A binder that settles on the exposed edge and face of a β-sheet has two kinds of chemistry to satisfy. It must cover hydrophobic side chains while finding partners for the polar groups and open backbone that lie among them. The NifU N-terminal domain-containing protein from Phycisphaerales posed this problem to a helical minibinder of 91 residues. All structures and binding outcomes described here were computed, not measured.

The target sequence was: MPYNVVEFQETPNPHAMKCVLDRAIAESPRSYFSREQAAADPLASSLFALEGVTNVLMLGNFVTVSKAPGASWKALKAGVERAMKAAT

The starting design was: NEEGIEIGVEDLRKLIEELKRDPEKYDEFMHDVGHAVMAGVLDEEAIRLMLRQLARLVYGERGNRVSERRLRRLVKDFRPIVLEELRRRRQ

This is the structural model for those sequences.
């Protein structure tokens, strides 16, 4: 089921970005600190497939994506939009 | 008490202490809230969702019966309590 990213919001952590969605994705938190933890969650796995993603948090109507130092937010924002729209 | 769950400030501290009796659930909760704190995304809506999750972890599906009004009353107290608990965990 696709999601559209309505807004990217900066956070106090420069290596984390809050991705606000057009509808709720998780009533209970879903938090992943590695690709291995995300293996059973197809959407989280697709986010970890993006280069440099280190953490994913899904809660309410947002997804927070964290990145390795040196990874590009411009590339990651585009990748996140594609992954959320491709969600099934 | 309608067999429902009334959550006050003292009850919030008690819920966290009760959750510690199940280390896996406690670690799961603190993992999630710690992530939200670290990312700076623990706003009022996120806090209400975390409070509901805490109630579910302690009371099972009965935690779904805590009213939204009750949860909203706990929002401002939630952050300082979990920050204290996170600090305690680091030691």
């Amino acid at each position: 089921m696709p999601y559209n990213v309505v807004e990217f919001q900066e956070t106090p952590n420069p290596h984390a970005m809050k991705c606000v969605l057009d509808r709720a994705i998780a009533e209970s938190p879903r938090s992943y600190f590695s690709r291995e933890q995300a293996a059973a969650d197809p959407l989280a796995s697709s986010l970890f497939a993006l280069e440099g993603v280190t953490n994913v948090l899904m809660l309410g109507n947002f997804v927070t994506v964290s990145k390795a130092p040196g990874a590009s937010w411009k590339a990651l924002k585009a990748g996140v939009e594609r992954a959320m729209k491709a969600a099934t | 008490n309608e067999e429902g769950i009334e959550i006050g400030v003292e009850d919030l501290r008690k819920l966290i202490e009760e959750l510690k009796r199940d280390p896996e659930k406690y670690d799961e909760f603190m993992h999630d809230v710690g992530h939200a704190v670290m990312a700076g995304v623990l706003d009022e809506e996120a806090i209400r969702l975390m409070l509901r999750q805490l109630a579910r972890l302690v009371y099972g599906e009965r935690g779904n019966r805590v009213s939204e009004r009750r949860l909203r009353r706990l929002v401002k107290d939630f952050r300082p309590i979990v920050l204290e608990e996170l600090r305690r965990r680091r030691q």

In the starting model, the binder's second helix laid His31 on the target's Phe33 and Asp32 on Pro29. Binder His35 hydrogen-bonded to target Ser31 and rested against Phe33, Asn55, Val56 and Leu57. From the following loop and third helix, Asp43 paired with target Lys18, Leu49 met Leu59, and Arg56 paired with Glu27.

Trial 1 introduced H31M, D32N and Y59M, which the model said greatly strengthened the interface. Met31 lay on the target's Phe33 as histidine had. Whereas Asp32 had only rested on target Pro29, Asn32 added hydrogen bonds to Ser31 and to the backbone of Pro29 and Ser31, plausibly because an amide can donate as well as accept. Binder His35 gained a hydrogen bond to Asn55, Gln53 lost one to Ser28, and position 59 made no lasting contact before or after. No single substitution could be credited, and all three were carried forward.

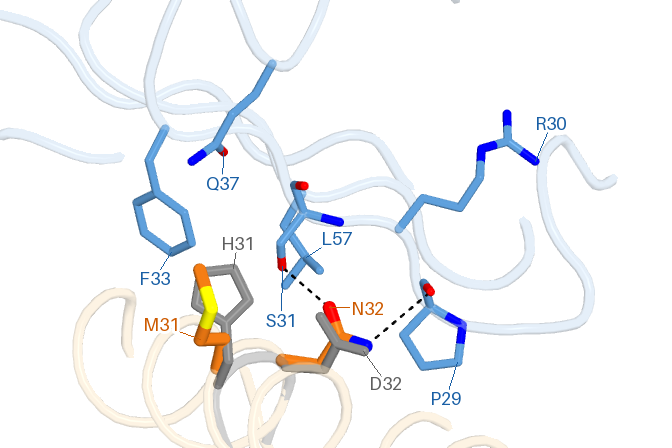
D32N and H31M near target Pro29, Ser31 and Phe33, with old side chains in gray, new ones in orange and target residues in blue. In every panel, a dashed line is a polar contact in that particular model; a bond that most other predictions lack is treated as absent in the text.

Trial 2 combined A36T, A39F and L49K and, relative to the best design so far, was predicted to bind far worse. No reliable complex emerged. Binder Ala36 had grazed the target's Leu57, Ala39 had bonded through its backbone to Thr11, and Leu49 had covered Leu59. Added bulk at the alanines or a charge against a leucine could each have been responsible.

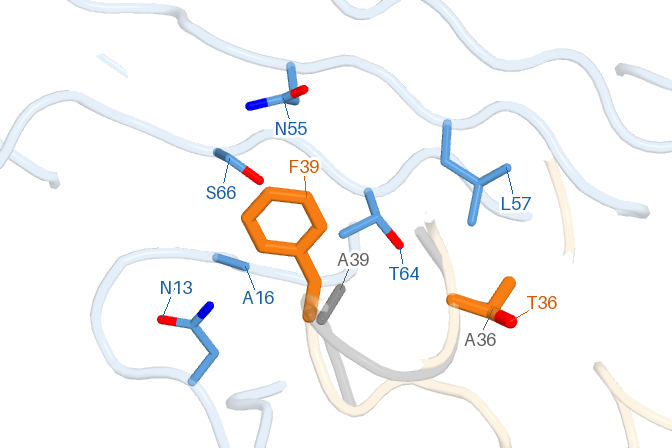
A39F and A36T near target Asn13, Ala16 and Leu57.

In trial 3, the affinity of the M38F, A39S and V41N variant was estimated to be much lower than that of the best design so far. Binder residues 38 and 39 kept their backbone hydrogen bonds to target Asn13 and Thr11. Val41 had leaned on Thr11, whereas Asn41 met Phe62 and hydrogen-bonded to Thr64. These contacts did not account for so large a loss.

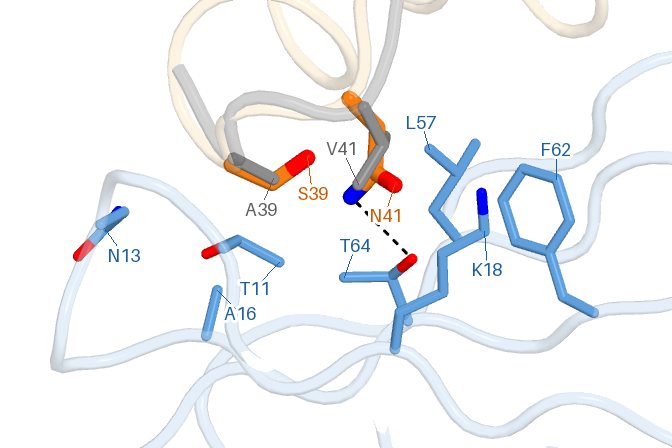
A39S and V41N near target Thr11, Phe62 and Thr64.

Trial 4 paired A36F with M50V, and the modelled interface weakened sharply. Binder Phe36 reached the target's Pro29, Leu57 and Leu59, while residue 50 moved from Pro29 to Leu59. The binder shifted, gaining some contacts elsewhere, but Met31 left Phe33 and His35 left Asn55. The large ring may have found its hydrophobic partners only by displacing the helix.

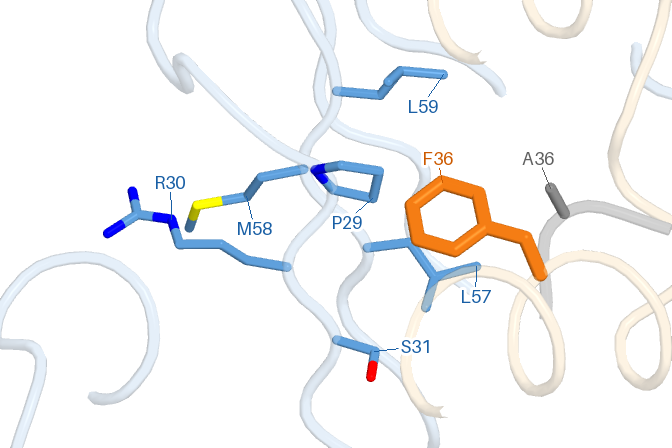
A36F near target Pro29, Leu57 and Leu59.

With H35I, A46I and L49G, trial 5 was expected to bind far worse than the best design so far, and the model could not place it with confidence. Isoleucine could not reproduce the hydrogen bonds from binder His35 to target Ser31 and Asn55. Glycine removed the side chain that had covered target Leu59, and Ile46 added bulk where alanine had only brushed that residue. Their separate costs remained unknown.

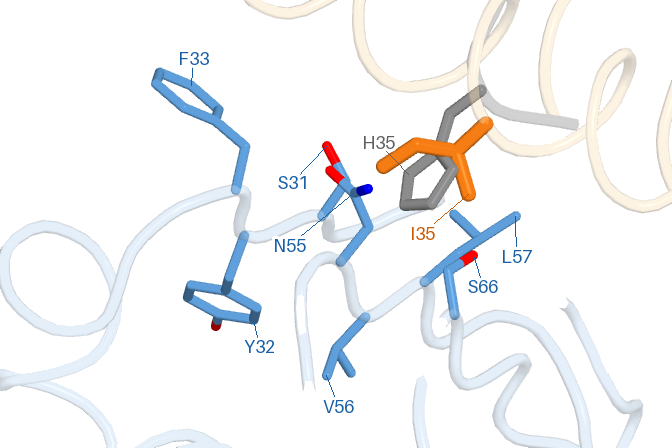
H35I near target Ser31, Phe33, Asn55 and Leu57.

Trial 6 tested N32G alone, and its estimated affinity was close to that of the best design so far. Binder Gly32 scarcely reached target Pro29 and Ser31, so the asparagine's hydrogen bonds vanished, as did the one from His35 to Asn55. Those bonds therefore seemed dispensable, and any benefit of D32N in trial 1 may have come from removing a charge. Asn32 was retained.

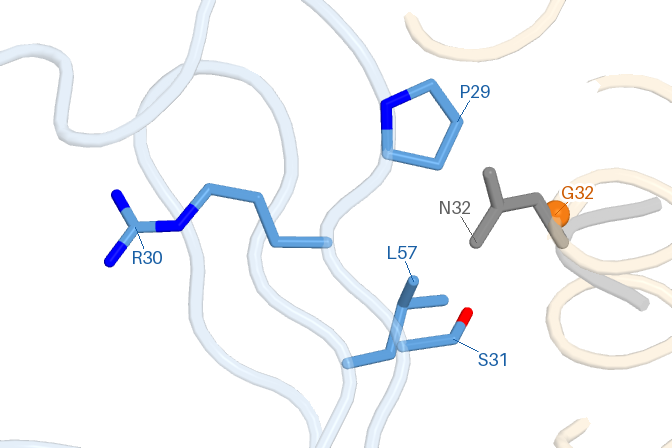
N32G near target Pro29 and Ser31.

In trial 7, G40N weakened the interface according to the model. Binder Asn40 pressed on the target's Pro12, which glycine had only skimmed, but Ala39 lost its backbone hydrogen bond to Thr11 and His35 its packing against Asn55. Glycine probably allowed a close turn at the end of the helix that a side chain disturbed.

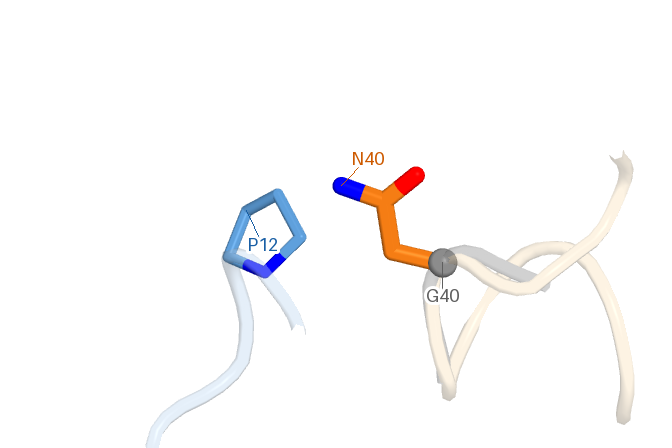
G40N beside target Pro12.

Trial 8 made D43E and Q53L, and predicted binding fell far below that of the best design so far. Binder Asp43 had formed a salt bridge with target Lys18, and Gln53 had lain against Pro29. One substitution lengthened the acid and the other removed a polar amide, but without a dependable complex neither could be singled out.

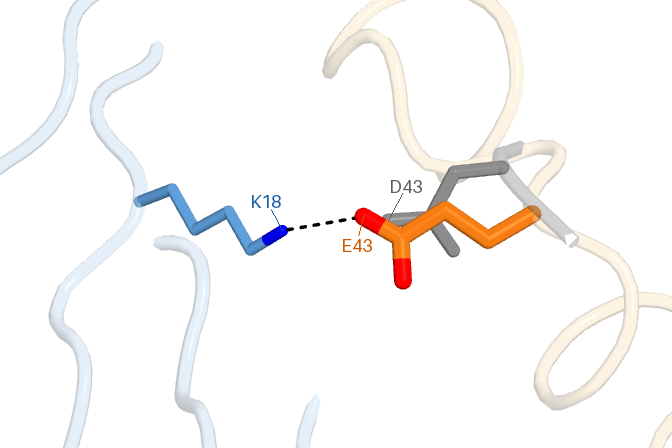
D43E beside target Lys18.

The affinity of the E18I and M38D variant, in trial 9, was estimated to be higher than that of the best design so far. Binder position 18, in the first helix, had no persistent target contact with either side chain, and Asp38 kept the backbone hydrogen bond that Met38 had made to target Asn13. The contacts thus left the gain unexplained. Both substitutions were carried forward.

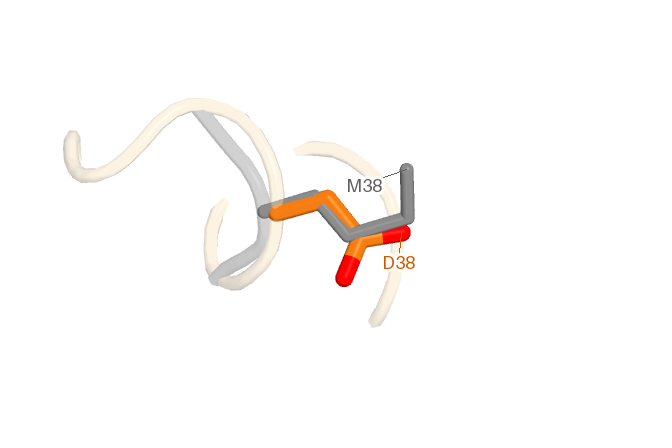
M38D, with no target residue close enough to be drawn.

Trial 10 introduced A36E, which the model said severely weakened the interface, leaving no credible bound arrangement. Binder Ala36 had sat just within reach of target Leu57, so glutamate would have brought both bulk and charge to a hydrophobic surface. Threonine and phenylalanine had also fared badly here, although alongside other substitutions, which suggested room for little more than a methyl group.

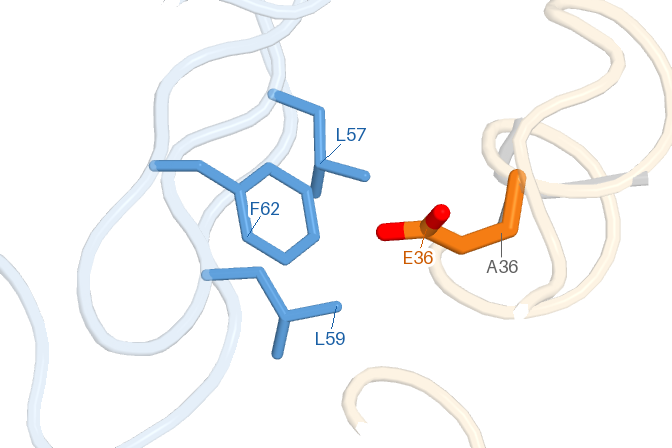
A36E near target Leu57, Leu59 and Phe62.

Trial 11 combined N32K, H35K and E45R and was expected to bind much worse than the best design so far. Again the binder could not be confidently placed. Two lysines replaced the binder residues that had hydrogen-bonded to target Ser31, and Arg45 reversed a charge that had only grazed Asn61. A flexible cation was probably a poor replacement for the His35 ring against Phe33, Val56 and Leu57, though this was not tested alone.

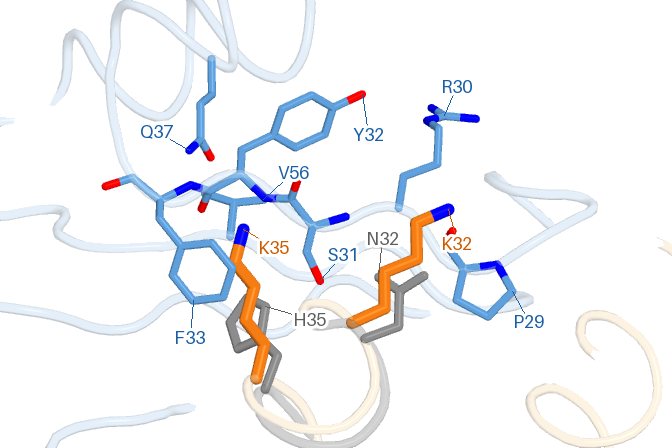
H35K and N32K near target Pro29, Ser31 and Phe33, with the variant laid onto the earlier design's pose.

For N32V, V37A and R56L, in trial 12, the estimated affinity was far below that of the best design so far. Binder Val32 still met target Pro29 but made no hydrogen bonds, His35 lost its bond to Asn55, and residue 37 remained out of steady contact. Leu56 gave up the arginine's salt bridge to Glu27 and hydrogen bond to Ser28. Since N32G had shed the same bonds at positions 32 and 35 harmlessly, the lost arginine was a reasonable suspect, although valine's branching or poorer packing within the binder could have contributed.

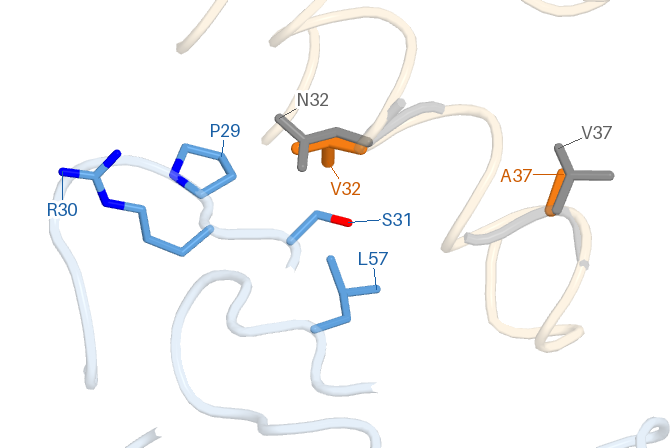
N32V and V37A near target Pro29, Ser31 and Leu57.

Trial 13 made R21E, M31D and N32S, and the modelled interface became much weaker. Binder residue 21 had no steady contact in either form. Ser32 kept only the packing on target Pro29, Val41 left Thr11, and His35 lost its bond to Asn55, although Gln53 regained Ser28. Asp31 still touched target Phe33, but a short carboxylate may have suited the aromatic ring poorly.

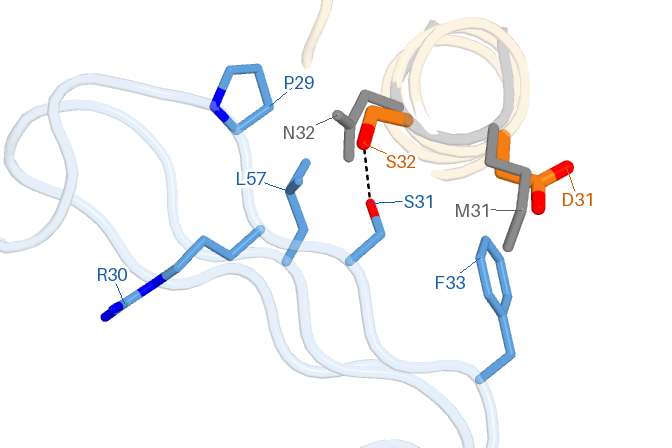
N32S and M31D near target Pro29, Ser31 and Phe33.

Trial 14 introduced I47L, which was predicted to bind better than the best design so far. Neither side chain at this position in the binder's third helix held a target contact. Leucine favors helices more than isoleucine does and may have steadied the fold, but the interface itself offered no explanation. Leu47 was carried forward.

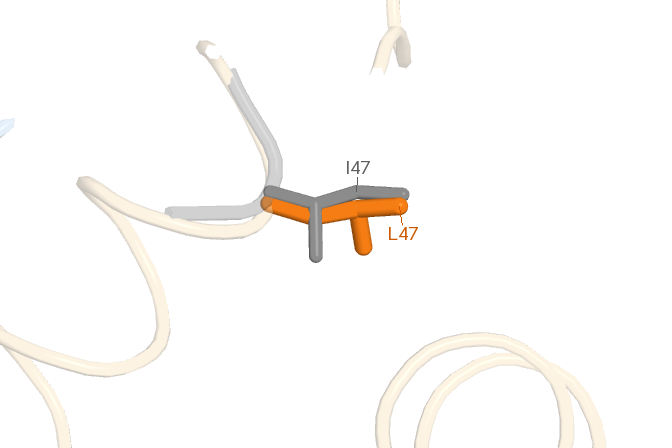
I47L, with no target residue close enough to be drawn.

In trial 15, the M31R variant's estimated affinity was about equal to that of the best design so far. Binder Arg31 lay on the target's Phe33 just as methionine had. Its long aliphatic stem, or its cation against the ring, presumably supplied what the short aspartate of trial 13 could not. Met31 was retained.

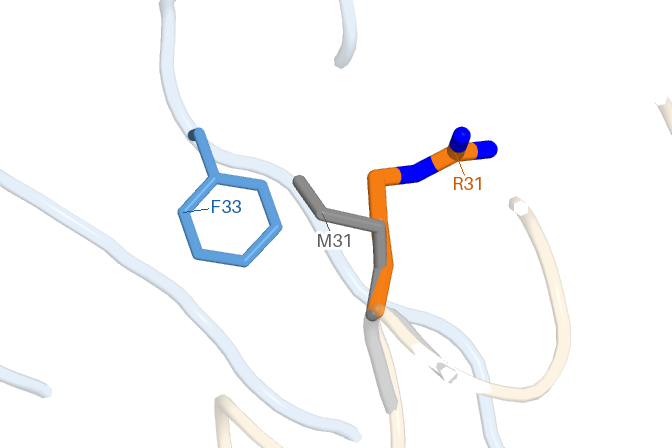
M31R beside target Phe33.

Trial 16 combined V41L, D43E and L49I, which the model said greatly weakened the interface. Binder residue 41 moved from target Thr11 to Lys18, Glu43 preserved the salt bridge with Lys18, and Ile49 touched Pro29 as well as Leu59. Glu45 reached Phe62, but Asn32 lost its bond to the Ser31 backbone and His35 its packing on Asn55. Conservative substitutions had apparently altered the fit together, even with the charge pair intact.

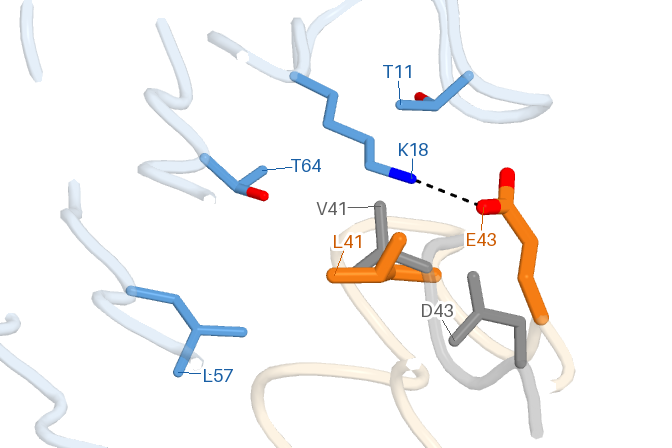
V41L and D43E near target Thr11, Lys18 and Leu57.

With H35Y and Q53H, trial 17 was predicted to bind far worse than the best design so far. Binder Tyr35 kept most of the histidine's packing and hydrogen-bonded to target Ser66 and the Asn55 backbone, but lost Ser31. His53 bonded to Ser28 in place of the Pro29 backbone, which Gln53 had by then engaged. Asn32 lost both bonds to the target backbone, and Ala46 left Leu59. The larger ring may have pushed the helix out of position, though the two substitutions were not separated.

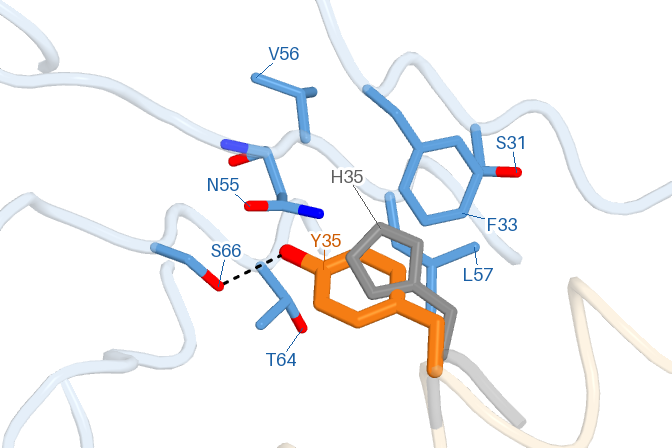
H35Y near target Ser31, Asn55 and Ser66.

The best design overall was that of trial 14, carrying E18I, H31M, D32N, M38D, I47L and Y59M. Its interface was modelled with confidence, and it was predicted to bind far better than the starting design.

Its sequence was: NEEGIEIGVEDLRKLIEILKRDPEKYDEFMMNVGHAVDAGVLDEEALRLMLRQLARLVMGERGNRVSERRLRRLVKDFRPIVLEELRRRRQ

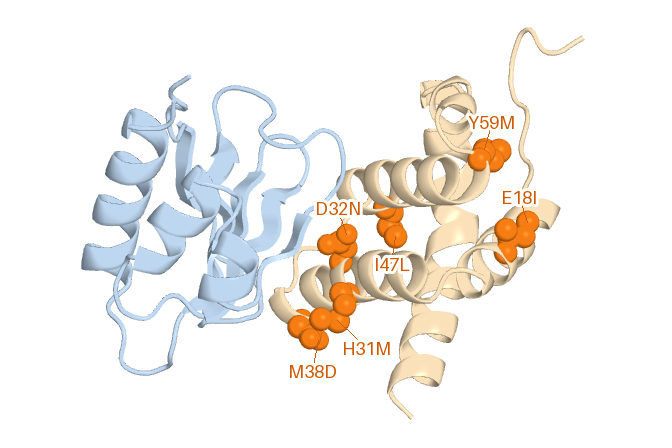
The final complex, with the target in pale blue, the binder in pale orange and side chains that differ from the start as orange spheres.

The predictions favored a binder centered on His35, reaching the target's Ser31 and Asn55 while covering Phe33, Val56 and Leu57. Beside it, they favored a long side chain such as methionine or arginine at position 31, and asparagine or glycine at 32. Ala36 suited the tight space by target Leu57, and Gly40 suited the turn after residues 38 and 39, whose backbone engaged Asn13 and Thr11. The best model also placed Val41 on target Thr11, Asp43 against Lys18, Ala46 and Leu49 on Leu59, Gln53 on Pro29, and Arg56 against Glu27 and Ser28. The clearest things to avoid were an acid at 36 and asparagine at 40; replacing His35, Asp43, Leu49 or Arg56 also fared badly, but was only tried in combination. Additional contacts were no guarantee of better predicted binding, whereas some gains came with no new contact from the substituted residues.